The target is a putative beta-lactamase-inhibitor-like, PepSY-like domain-containing protein from Phocaeicola, or possibly one domain of it.

Target sequence: MKKIFALFALLLCFVQFSQAGDKVTRDVNKLPVAAREMINKHFPQAKVEYIKIEKDLFLSTSYDVKMSDGIELEFNSKGEWVEIDCKNKAVPAIFIPNTIVKYMQKNYGGHKIIKIERDRKGYELTLENGLEVDFDQFGGFLKLSD

The binder is a 66-residue minibinder with three helices, starting from this sequence: MTAAEAERAYIYYGLIAMLAADPDMSPSHRARAEELIAALENGEEVTEDMKEDFFRLYRRFRKKQQ

Predicted starting complex, target first:
């Protein structure tokens, strides 16, 4: 370890992380247009309860949306969804690539998928039993996490 | 220090802090965090993929702290 006071910088940065940048609003116009359109199209039966806008020093802005029915959505700075958390309900299959749906039906068909996360490298699904399954960007199985 | 050096340190020590502070981190996420720490210790530059993985780990960590 080459940085004698790196622990001190870590503590300062971590405190800044947990305290800085979060703003809460009910104003849906603070969301990127793509995020509003996604919510209106796919979740018309619920209302936005609040939006937490996360701004950090080295992180892109993200938007955490709490829906009135308990569903939580997260969007990146461009308004593309990166997480859909349906809590105790199934994630709608439209959000899950068909290759992943088929794999999950074949290998885990007894288990409800309650959360999906994605980034440029792929997808992570969470089942109702807490099991996490990772897939690449093309829907190929990568690994099981538990 | 430069902005790039600060970002590298932030990510590096952020990964260490999350490992220390989250006893319930899944084995898969723990392994990924350790892999990133090792890559940075080996002198690899911070890539966009590393930042994306850090952001995913960090966002899950923050939600557990609610």
């Amino acid at each position: 370890m080459k940085k004698i006071f790196a622990l001190f910088a870590l503590l300062l940065c971590f405190v800044q992380f947990s305290q800085a940048g979060d703003k809460v609003t009910r104003d849906v116009n603070k969301l990127p247009v793509a995020a509003r359109e996604m919510i209106n199209k796919h979740f018309p039966q619920a209302k936005v309860e609040y939006i937490k806008i996360e701004k950090d020093l080295f992180l892109s802005t993200s938007y955490d949306v709490k829906m009135s029915d308990g569903i939580e959505l997260e969007f990146n700075s461009k308004g593309e969804w990166v997480e859909i958390d349906c809590k105790n309900k199934a994630v709608p299959a439209i959000f899950i690539p068909n290759t992943i749906v088929k794999y999950m039906q074949k290998n885990y068909g007894g288990h409800k998928i309650i959360k999906i996360e994605r980034d440029r490298k792929g997808y992570e699904l969470t089942l109702e039993n807490g099991l996490e399954v990772d897939f690449d960007q093309f829907g190929g199985f990568l690994k099981l996490s538990d | 220090m430069t902005a790039a050096e600060a970002e590298r340190a932030y990510i590096y020590y952020g990964l260490i802090a999350m490992l220390a502070a989250d006893p319930d981190m899944s084995p898969s996420h723990r392994a990924r965090a350790e892999e990133l720490i090792a890559a940075l210790e080996n002198g690899e530059e911070v890539t966009e993929d590393m930042k994306e993985d850090f952001f995913r780990l960090y966002r899950r960590f923050r939600k557990k702290q609610q």

The site on the target includes strands bearing acidic residues (E54, E74, E83, E117, E124, E132), a loop containing F58 and L59, a charged loop from D119 to K121, and a helix around F14. All structures and binding effects described here are computed, not measured. Each mutant is built on, and compared with, the best design so far, and its changes are kept only if predicted binding improves.

## Mutant 1

Q: What do A6W and R62N do to the strength of the complex?

A: They are predicted to weaken it. In the starting design, binder A6 in helix 1 rests against target F58, and binder R62 in helix 3 forms salt bridges with target D22, E54 and D56. The mutant cannot be placed reliably on the target. Either tryptophan's bulk or the lost positive charge could be responsible.

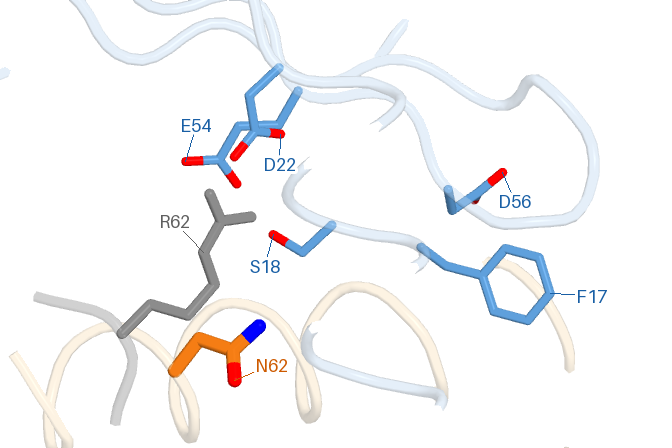
R62N near target D22, E54 and D56, with the old side chain in gray, the new one in orange and target residues in blue. Only one of the repeated predictions is pictured each time, with dashes for its possible hydrogen bonds; some don't hold up in repeat predictions, and the text doesn't count them.

## Mutant 2

Q: Do G14I and R59N make this a weaker binder?

A: Yes, weaker in the prediction. Binder G14 in helix 1 has no consistent target contact, while R59 in helix 3 pairs with target E74. No dependable bound arrangement emerges for the mutant. Asparagine cannot supply the salt bridge, and isoleucine may crowd its neighbours, but the effects cannot be separated.

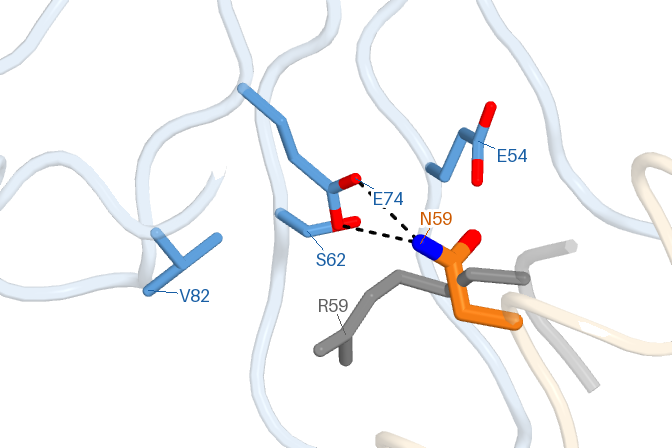
R59N beside target E54, S62, E74 and V82.

## Mutant 3

Q: Would the R60D mutant be a stronger or a weaker candidate?

A: Weaker, the computation suggests. Binder R60 in helix 3 bridges target E117, E124 and E132. Aspartate would face these acids with their own charge, which probably explains why the mutant's placement becomes uncertain.

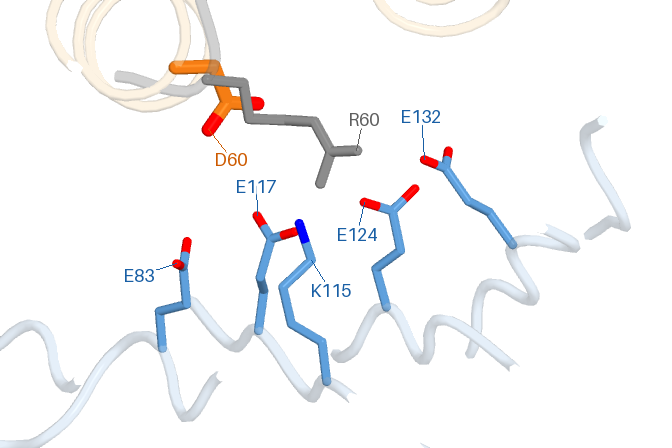
R60D with target K115, E117, E124 and E132.

## Mutant 4

Q: How are Y58L and R60K predicted to affect complex formation?

A: They are predicted to leave it about the same. Binder Y58 in helix 3 lies against target L59, whereas leucine only grazes target D56. Binder K60 keeps the salt bridges to target E117 and E124, though not E132. Together with R60D, this suggests that positive charge matters more here than arginine's shape.

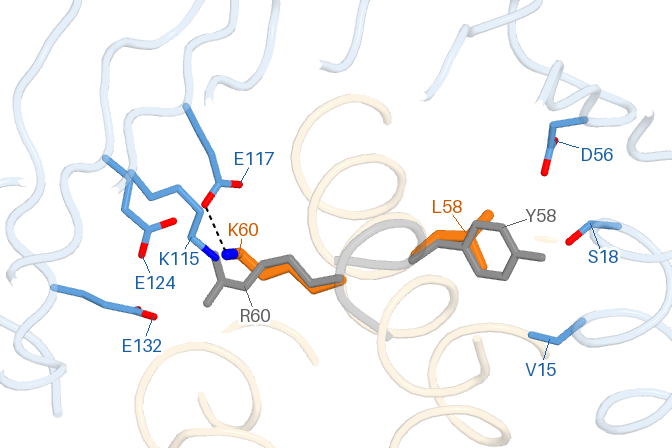
Y58L and R60K with target S18, D56, E117, E124 and E132.

## Mutant 5

Q: What does F55A do to the strength of the complex?

A: Nothing notable is predicted. At this helix 3 position, alanine touches target L59 just as phenylalanine does. The binder repositions, gaining salt bridges from its R56 and R59 to target E117 and E54, while binder S28 loses a hydrogen bond to target S145. Gains and losses may cancel.

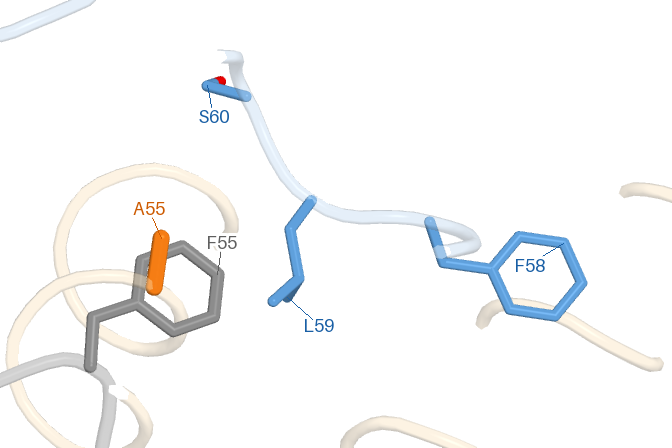
F55A beside target F58, L59 and S60.

## Mutant 6

Q: Do R32W and D49E make this a weaker binder?

A: No, predicted binding is essentially unchanged. Binder R32 in helix 2 sits near the similarly charged target K121, and tryptophan instead leans against target D119 and K121. In helix 3, binder D49 contacts target K121, but glutamate only skims target R120. The binder also moves and loses hydrogen bonds from its S28 and H29, perhaps offsetting any relief from repulsion.

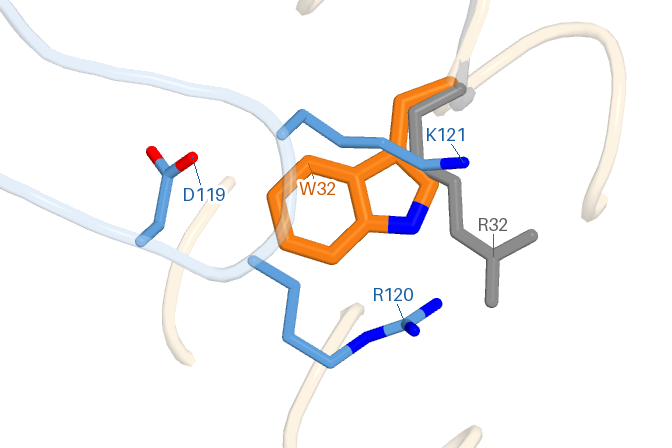
R32W near target D119, R120 and K121, with the old binder overlaid on the new pose.

## Mutant 7

Q: Would the E7F mutant be a stronger or a weaker candidate?

A: Neither; it is modelled as about equivalent. Both glutamate and phenylalanine at this helix 1 position contact target F58. An aromatic partner looks attractive chemically, but it brings no new contacts.

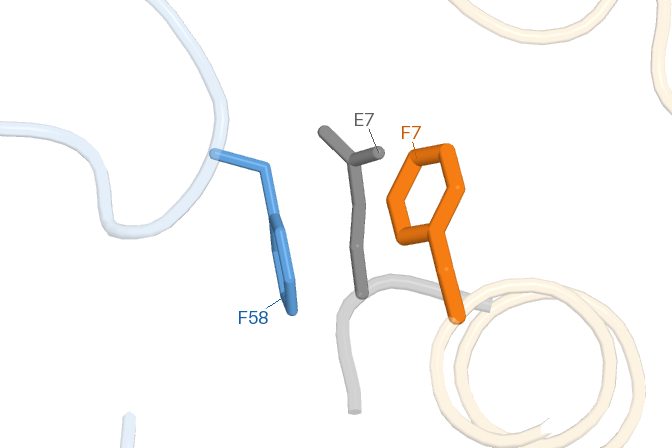
E7F next to target F58.

## Mutant 8

Q: What outcome is predicted for Y58N on complex formation?

A: Formation is predicted to be largely unaffected. The binder's tyrosine rests on target L59, while the smaller, polar asparagine only brushes target F14, S18, D56 and L59. As with Y58L, the ring appears dispensable.

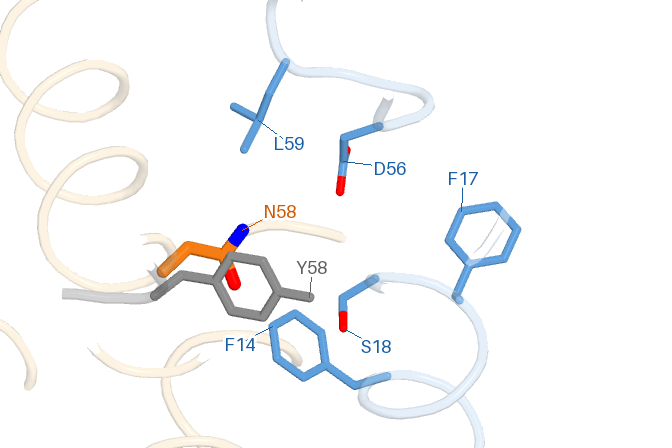
Y58N among target F14, S18, D56 and L59.

## Mutant 9

Q: What does K63Y do to the strength of the complex?

A: It is predicted to weaken it. Binder K63, near the end of helix 3, forms salt bridges with target E74 and E83. With tyrosine, no trustworthy binding position is found. A bulky, neutral ring is probably a poor substitute for a positive charge beside these acids.

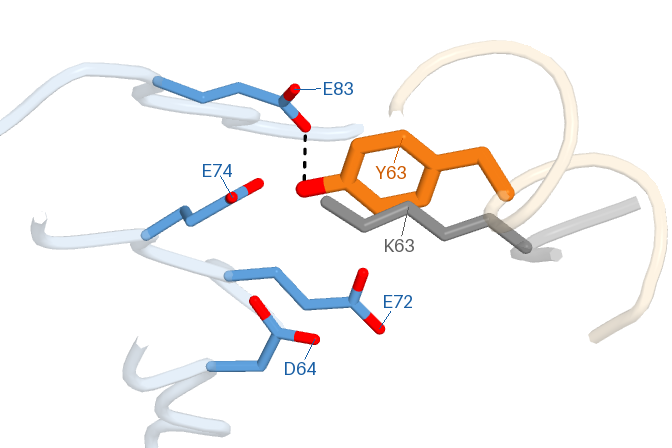
K63Y with target D64, E72, E74 and E83.

## Mutant 10

Q: Do I16K and S26K make this a weaker binder?

A: No, a stronger one is predicted, and both changes are kept. Binder position 16 in helix 1 has no lasting target contact before or after. In a binder loop, S26 hardly reaches target E132, whereas the longer, positive lysine bridges target E124 and E132 and hydrogen-bonds to target S145. Binder R56 also exchanges target D119 for E74 and E117. The contacts point toward S26K, although this mutant does not separate the changes.

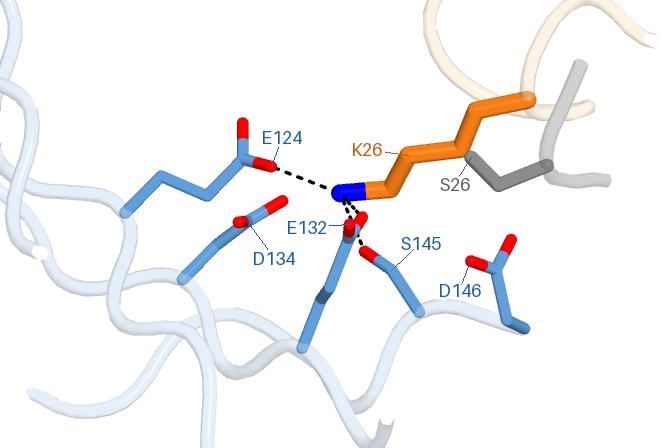
S26K with target E124, E132, S145 and D146.

## Mutant 11

Q: Would the Y10H mutant be a stronger or a weaker candidate?

A: Weaker, according to the prediction. Binder Y10 in helix 1 nestles against target F17, D56 and F58, while histidine contacts target F14 and F58. The smaller, more polar ring probably covers this largely aromatic patch less well.

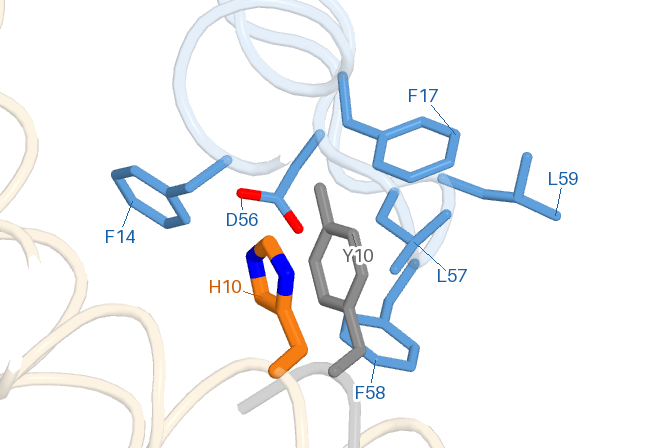
Y10H among target F14, F17, D56 and F58.

## Mutant 12

Q: How are K26D and R32D expected to affect complex formation?

A: Formation is predicted to be disfavoured. Binder D26 puts a negative charge beside target E124 and E132, where lysine forms salt bridges. Binder D26 does pair with target K143, and binder D32 turns repulsion from target K121 into a salt bridge. These gains apparently fail to make up for the losses.

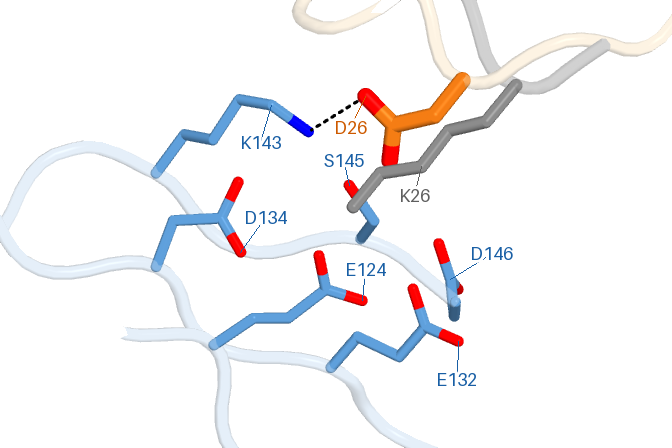
K26D with target E124, E132 and K143.

## Mutant 13

Q: What does R60K alone do to the strength of the complex?

A: Nothing notable, as modelled. The binder settles differently, but its lysine pairs with target E117 and E124 just as the arginine does. Either positive side chain seems to serve.

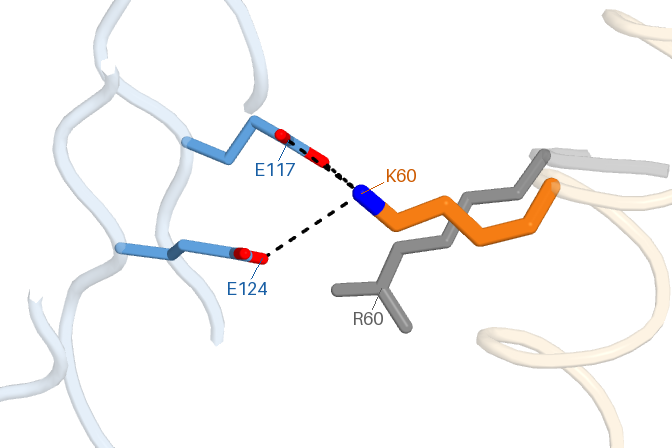
R60K beside target E117 and E124.

## Mutant 14

Q: Does D53E make this a weaker binder?

A: Yes, predicted binding is weaker. Binder D53 in helix 3 forms a salt bridge with target K121, despite lying near target D119. Glutamate still touches that lysine but loses the bridge. The charge is the same, so the extra length probably misplaces the acidic group.

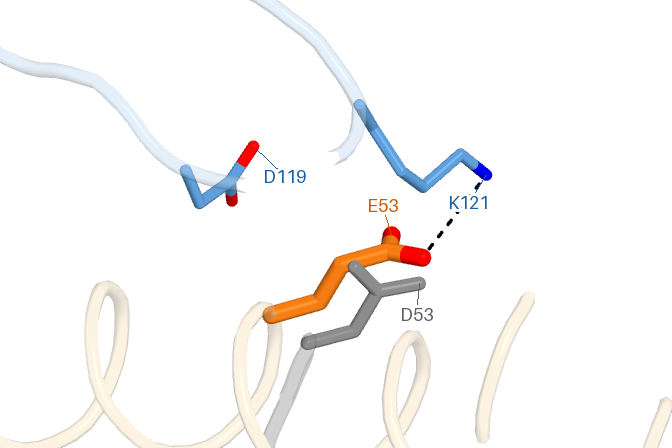
D53E beside target D119 and K121.

## Mutant 15

Q: Would the E7L mutant be a stronger or a weaker candidate?

A: Stronger, the prediction suggests, so E7L is kept. Leucine retains the contact with target F58 and plausibly suits its nonpolar ring better than glutamate. Binder Y10 also gains contact with target L59, and binder K63 pairs with target D64. Since E7F makes little difference in the starting design, shape or the surrounding sequence may matter as well as hydrophobicity.

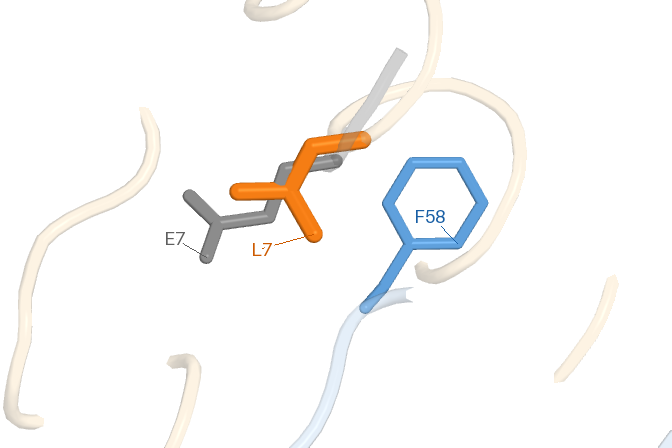
E7L next to target F58.

## Mutant 16

Q: What is the predicted effect of S28A and H29F on complex formation?

A: Formation is predicted to be strongly disfavoured. In binder helix 2, position 28 makes only glancing target contact as either serine or alanine. Binder H29 hydrogen-bonds to target E124, which phenylalanine cannot do. The binder also moves, and its D53 loses a salt bridge to target R120. Losing the histidine is a plausible cause, but neither change is tested alone.

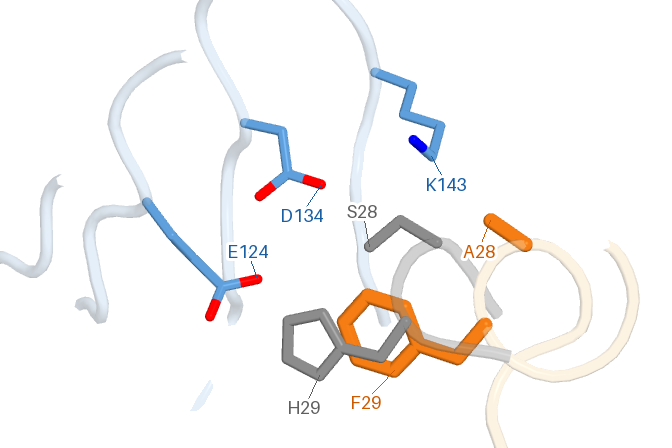
S28A and H29F with target E124, D134 and K143.

## Mutant 17

Q: What does F55A do to the strength of the complex when made in the best design so far?

A: It is predicted to strengthen it, and the change is kept. Binder F55 contacts target L59, S60 and S62, while alanine retains only L59. Binder K51 now reaches target L59 and hydrogen-bonds to the backbone of target F58, so removing bulk may let helix 3 fit this loop better. The same change is neutral in mutant 5, so its benefit appears to depend on context.

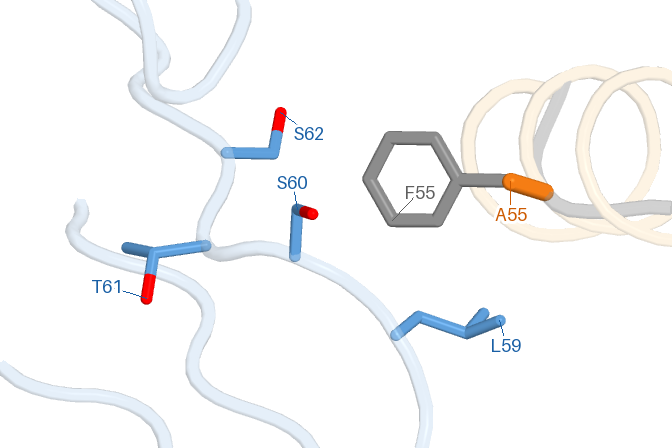
F55A beside target L59, S60, T61 and S62.

## Mutant 18

Q: Does K26T make this a weaker binder?

A: Yes, it is predicted to be far weaker. Binder K26 bridges target E124, E132 and D134, whereas the short, neutral threonine scarcely reaches target E132 and S145. This single change supports the inference that lysine's reach and charge matter here.

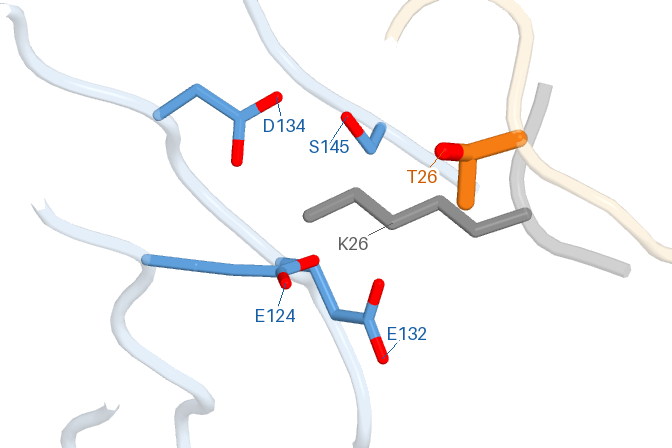
K26T with target E124, E132, D134 and S145.

## What this target wants

The best design overall is mutant 17, which carries E7L, I16K, S26K and F55A. It is predicted to bind far better than the start, and its interface is modelled with confidence.

Final sequence: MTAAEALRAYIYYGLKAMLAADPDMKPSHRARAEELIAALENGEEVTEDMKEDFARLYRRFRKKQQ

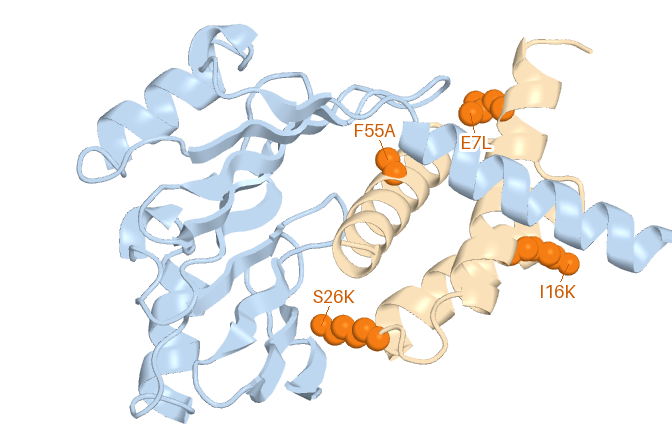
The whole final complex, with the target in pale blue, the binder in pale orange and side chains that differ from the start as orange spheres.

The predictions favour long, positive side chains facing the target's acidic strands: lysine at binder position 26 for target E124, E132 and D134, arginine or lysine at binder position 60 for target E117 and E124, and lysine at binder position 63 for target E74 and E83. Binder R59, R62 and the hydrogen-bonding H29 also look worth keeping, though that evidence comes from paired changes. Opposite target R120 and K121, binder position 53 does better with aspartate than glutamate.

Around target F58 and L59, the predictions favour nonpolar contact of the right size: leucine at binder position 7, tyrosine at 10 and, with the other kept changes present, alanine at 55. Binder position 58 is tolerant. The binder changes to avoid are acids at 26 or 60, a short neutral residue at 26, histidine at 10 and tyrosine at 63, along with replacing the polar S28 and H29 together by nonpolar residues.